User: The target is a bacterial GAF domain-containing protein.

Target sequence: MLTHANAVTTFRQLLRTKGVRAALGFLNSISTHRFTALFRFEGGTLRNLHLIDRENPRVERCPDLPVLESYCVYVRNSAKPFLVDDSLHDERVEGHPKRQVVQSYCGVPLINVDGTLFGTICHFDFKPIPFTRDEAFLLDEVAPLLIEAIQATEWYPEIG

Starting minibinder: DRLQRMIYYLIRAIRRFLEAAEEFAENPSEETRLDLEEEWRMLMKYVAFLVKYIKEEIEKRRR

Advisor: All structures and outcomes here are predictions, with no binding measurements behind them.

User: What does swapping V to F at position 51 of the binder do?

Advisor: Predicted affinity is about the same. Neither side chain at this site in helix 2 keeps contact with the target, which probably explains the indifference. V51 stays.

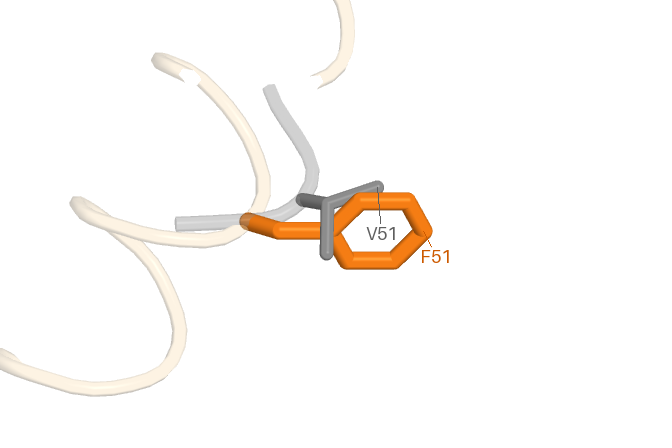
V to F at position 51, with the old side chain gray and the new one orange; target residues, blue in close-ups, are too distant to appear. Dashes in these pictures mark polar contacts in a single prediction; the description keeps to bonds found in a majority of the models.

User: And R to K at position 16?

Advisor: Predicted affinity hardly moves. The binder's R16, in helix 1, lies against target L145, whereas lysine forms a salt bridge with E141. Binder R2 gains contact with T116, but Y9 loses its backbone hydrogen bonds and binder R12 its bridge to D140. The gains and losses may cancel, and the swap is not kept.

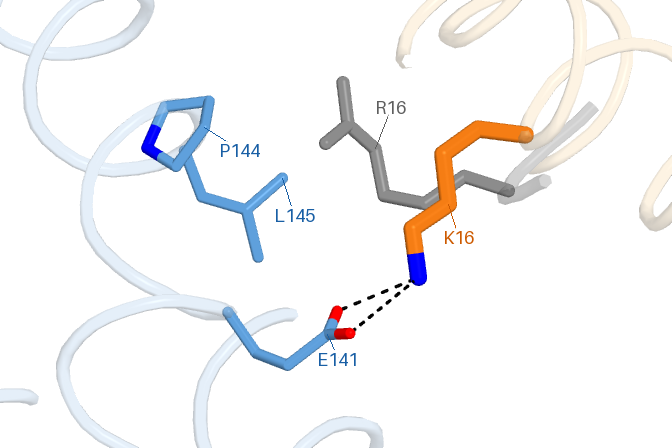
R to K at position 16, with target E141, P144 and L145.

User: What about R to F at position 5, Y to F at position 8, Y to D at position 9 and E to Q at position 38?

Advisor: This candidate has far lower predicted affinity and cannot be placed reliably. Originally, binder R5 hydrogen-bonds to the backbone of target G115, Y8 to D140, and Y9 to the backbone of P109 and I111, while E38 pairs with target R16. The swaps alter all those polar groups at once, so none can be singled out.

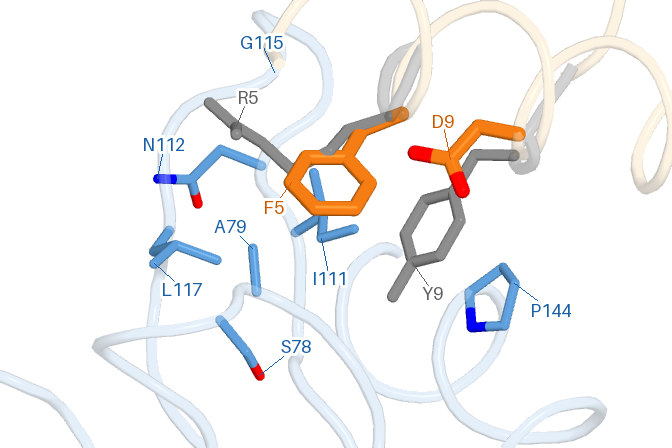
Y to D at position 9 and R to F at position 5, overlaid on the earlier pose near target A79, I111, G115 and P144.

User: How does M to R at position 42 fare?

Advisor: Predicted affinity is essentially unchanged. Methionine in helix 2 rests against target L145 and E148, while arginine makes a salt bridge with E148. Trading packing for a charge pair seems an even exchange, and M42 stays.

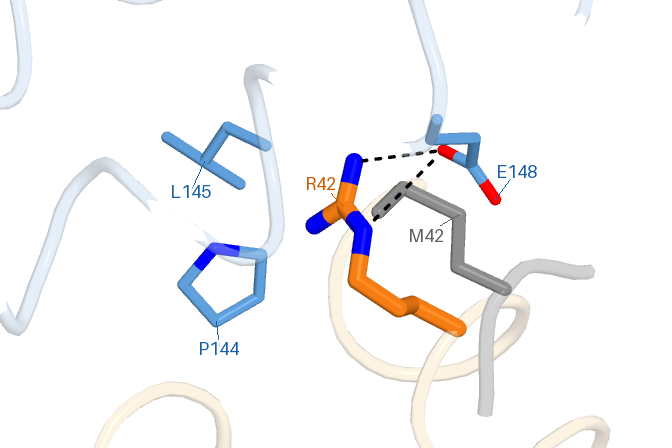
M to R at position 42, with target P144, L145 and E148.

User: E to L at position 38?

Advisor: Predicted affinity is lower, and the binding geometry becomes uncertain. E38 in helix 2 forms a salt bridge with target R16. Leucine cannot supply the negative charge, a likely reason for the loss.

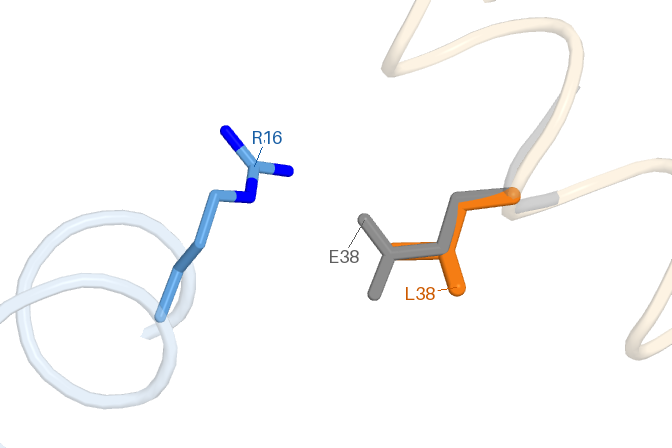
E to L at position 38, overlaid on the earlier pose beside target R16.

User: What happens with F to L at position 49?

Advisor: It gives far lower predicted affinity. F49 in helix 2 lies against the target loop at V113 and D114, and the leucine candidate has no dependable placement. Both side chains are hydrophobic, and the contacts do not explain so large a drop.

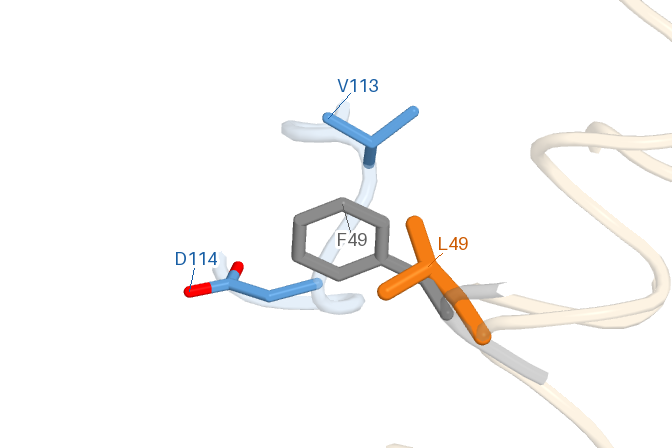
F to L at position 49, with target V113 and D114.

User: Take R to E at position 12, E to D at position 31, K to L at position 45 and F to M at position 49 together.

Advisor: Predicted affinity comes out lower, with the docking unresolved. Binder R12 normally pairs with target D140 and E141, E31 grazes Q13, K45 pairs with E148, and both K45 and F49 touch V113. Reversing a charge beside acidic residues and removing another could both hurt, but the effects are not separable.

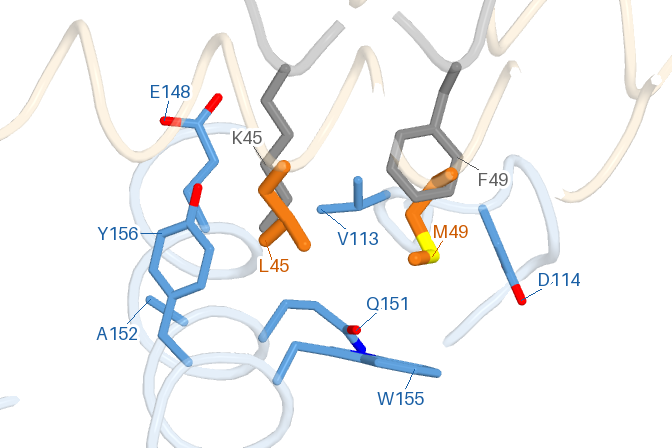
K to L at position 45 and F to M at position 49, with target residues including V113, D114 and E148.

User: What about just Y to F at position 9?

Advisor: Predicted affinity is far lower, and no trustworthy pose emerges. Y9 in helix 1 sits against target I111 and P144 and hydrogen-bonds to the backbone of P109 and I111. Phenylalanine lacks only the hydroxyl, suggesting that this polar tip matters, though not necessarily through those particular bonds.

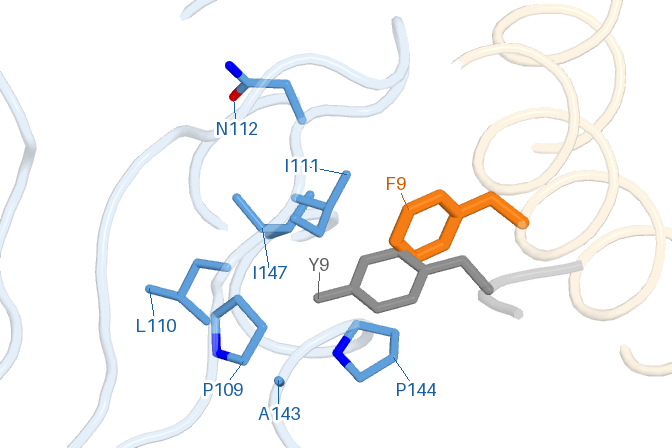
Y to F at position 9, with target residues including P109, I111 and P144.

User: And E to N at position 31?

Advisor: Predicted affinity is higher, making this the best design so far, and N31 carries forward. In helix 2, glutamate only brushes target Q13, and asparagine brushes Q13 and R16. Elsewhere, binder R2 gains a salt bridge with D114 and contact with T116, and L34 settles against target R16. Y8 and Y9 lose their hydrogen bonds, so those bonds appear dispensable in this design. The benefit may come from the wider adjustment, since the local contacts explain little.

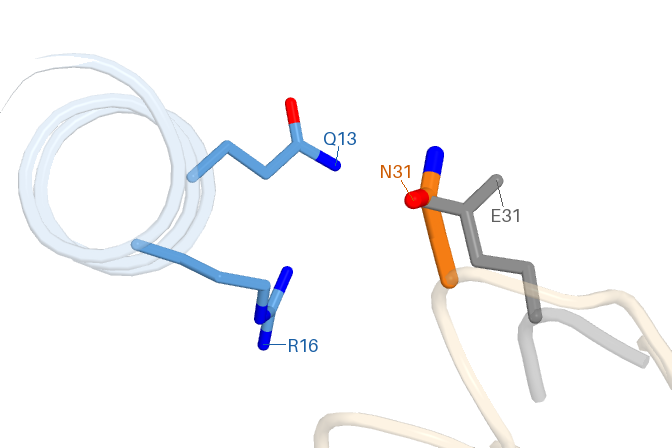
E to N at position 31, with target Q13 and R16.

User: From there, what does R to Q at position 2 do?

Advisor: It lowers predicted affinity. Glutamine at the start of helix 1 keeps the hydrogen bond to the target's D114 backbone and the contact with G115, but loses the D114 salt bridge and the T116 contact. Binder M6 also slips off G115. Arginine's charge and reach seem to suit this loop, and R2 stays.

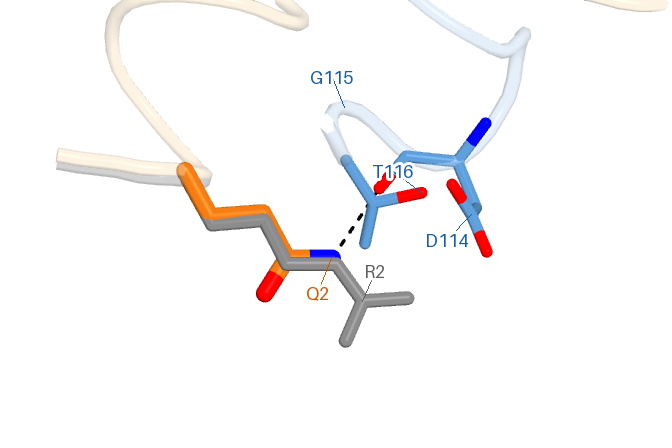
R to Q at position 2, with target D114, G115 and T116.

User: Suppose R to Q at position 2 comes with S to T at position 29, N to D at position 31 and F to A at position 49.

Advisor: Predicted affinity is lower than for the best design so far. Q2 again gives up the D114 salt bridge and T116 contact. Loop position 29 has no lasting contact either way, and D31 skims target Q13 and R16 as asparagine does. A49 retains target V113 but no longer reaches D114. The position 2 swap hurts by itself and could account for the result, leaving the others' effects unclear.

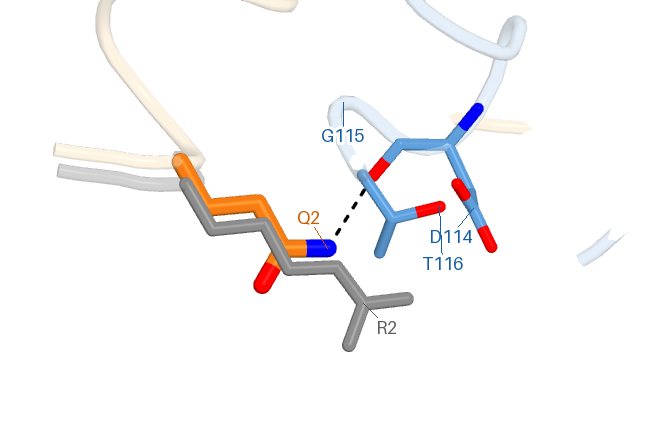
R to Q at position 2 in the combined candidate, with target D114, G115 and T116.

User: How about A to L at position 20?

Advisor: This candidate has higher predicted affinity, so L20 joins N31 in the best design so far. Alanine in helix 1 makes no sustained contact, while leucine just reaches target R12. Binder M42 gains contact with P144, and E38 loses a salt bridge with target R12. The larger side chain may fill space at the interface edge or adjust how the helices sit, but such a light touch does not establish the cause.

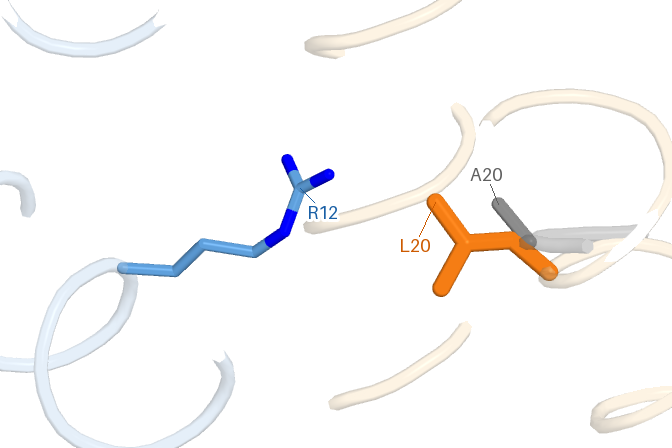
A to L at position 20, with target R12.

User: What comes of R to K at position 2, Y to F at position 9, L to I at position 20 and Y to K at position 46?

Advisor: Far lower predicted affinity, with no credible bound arrangement. Beforehand, binder R2 engages target D114 through T116, Y9 meets I111 and P144, L20 grazes target R12, and Y46 covers V113. Phenylalanine at position 9 is a plausible culprit given its effect alone, though a charge beside hydrophobic V113 could also cost something.

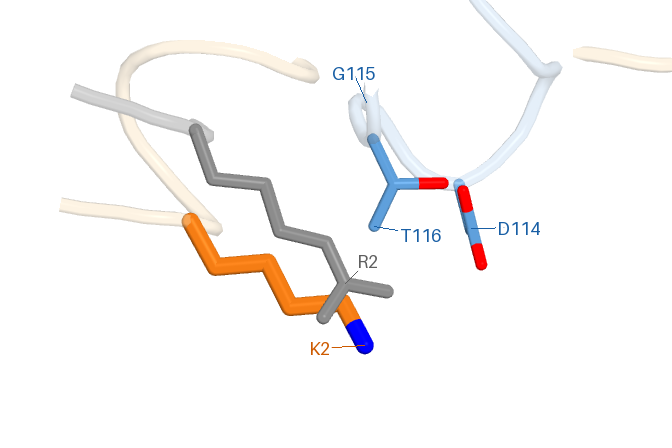
R to K at position 2, with target D114, G115 and T116.

User: And Y to R at position 9, R to V at position 16, E to V at position 39 and K to R at position 45?

Advisor: Predicted affinity is far lower here too, and the new contacts cannot be assigned reliably. The swaps remove Y9's ring from target I111 and P144 and E39's charge from target R12. They also alter K45, which meets V113 and E148. Removing binder R16 might ease repulsion from target R12, but any such benefit is outweighed.

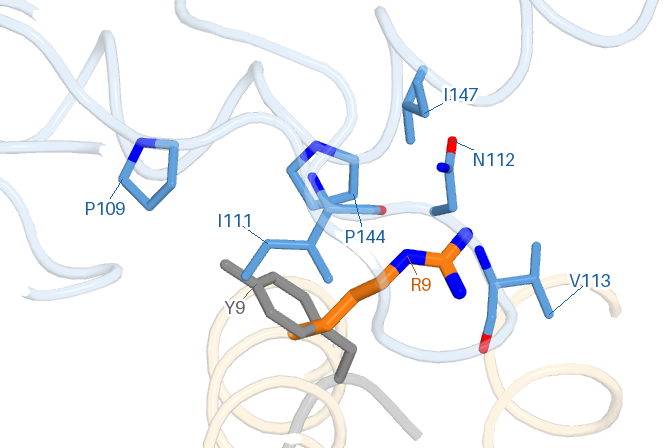
Y to R at position 9, with target residues including P109, I111 and P144.

User: What about S to T at position 29, M to L at position 42, F to A at position 49 and R to G at position 62?

Advisor: Together they give higher predicted affinity, and all four enter the best design so far. Loop positions 29 and 62 have no persistent target contact before or after. L42 keeps methionine's contact with target E148 but drops P144 and L145, and A49 keeps V113 but drops D114. Meanwhile, binder E38 gains packing against target R16, and K45 against E148. Smaller side chains may let helix 2 sit more snugly, although no single swap can take the credit.

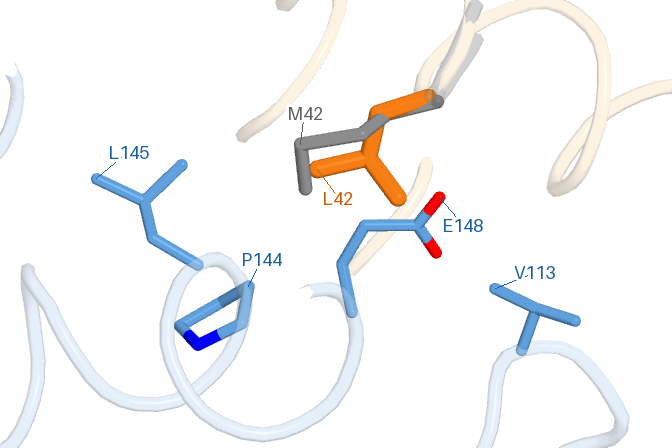
M to L at position 42, with target V113, P144, L145 and E148.

User: Then A to G at position 49?

Advisor: Predicted affinity is lower, so A49 stays. Alanine's methyl group rests on target V113, which glycine scarcely reaches. Glycine also tends to loosen helices, and either effect could contribute.

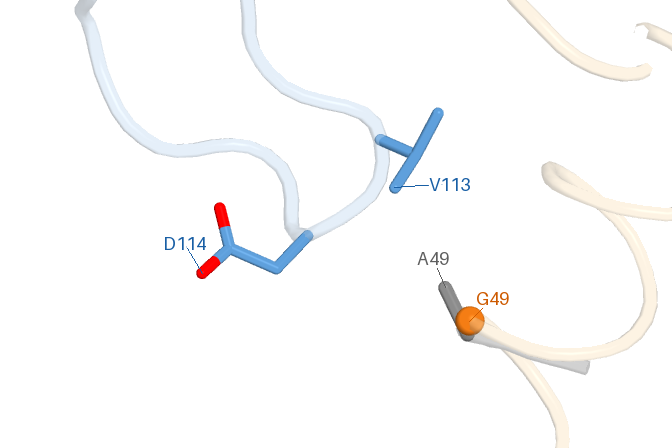
A to G at position 49, with target V113 and D114.

User: How do M to Q at position 6, L to F at position 34, E to D at position 38 and L to F at position 42 fare?

Advisor: The combination has lower predicted affinity. Q6 still touches target D114 and G115, F34 target R16, and F42 E148. The shorter D38 keeps the salt bridge to target R16 but loses the packing. Target E148 loses its contacts with binder K45, pairs with binder R16 instead, and now lies near the like-charged E39. That reshuffling of charges may be the cost, but it cannot be traced to one swap.

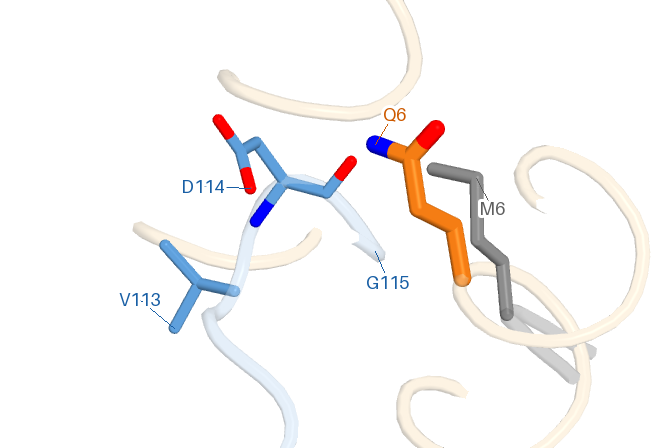
M to Q at position 6, with target V113, D114 and G115.

User: Which design is best overall?

Advisor: The one carrying L20, T29, N31, L42, A49 and G62. Its predicted affinity is far higher than the starting design's, and its interface is modelled with confidence.

Final sequence: DRLQRMIYYLIRAIRRFLELAEEFAENPTENTRLDLEEEWRLLMKYVAALVKYIKEEIEKRGR

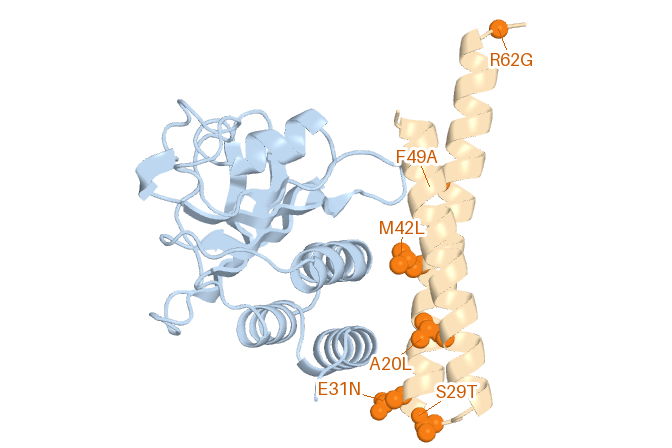
The final complex, with the target pale blue, the binder pale orange and side chains that differ from the start as orange spheres.

User: What does this target want from a binder?

Advisor: The predictions favor hydrophobic packing flanked by complementary charges. On binder helix 1, that means arginine at position 2 for target D114, R5 and M6 along I111 and the neighboring loop, tyrosine at position 9 against I111 and P144, and a positive residue at position 12 for D140.

On helix 2, they favor acidic D35 and E38 for target R16, with L34 alongside, E39 for target R12, and L42 and K45 for E148. Y46 and A49 cover V113. At the edge, leucine at position 20 and asparagine at position 31 each raise predicted affinity despite little direct contact.

The predictions argue against phenylalanine at position 9, glutamine at position 2 and leucine at position 38, each of which removes a hydroxyl or a charge. Position 49 follows no simple size rule: phenylalanine and alanine both fit in their respective designs, while leucine and glycine are disfavored.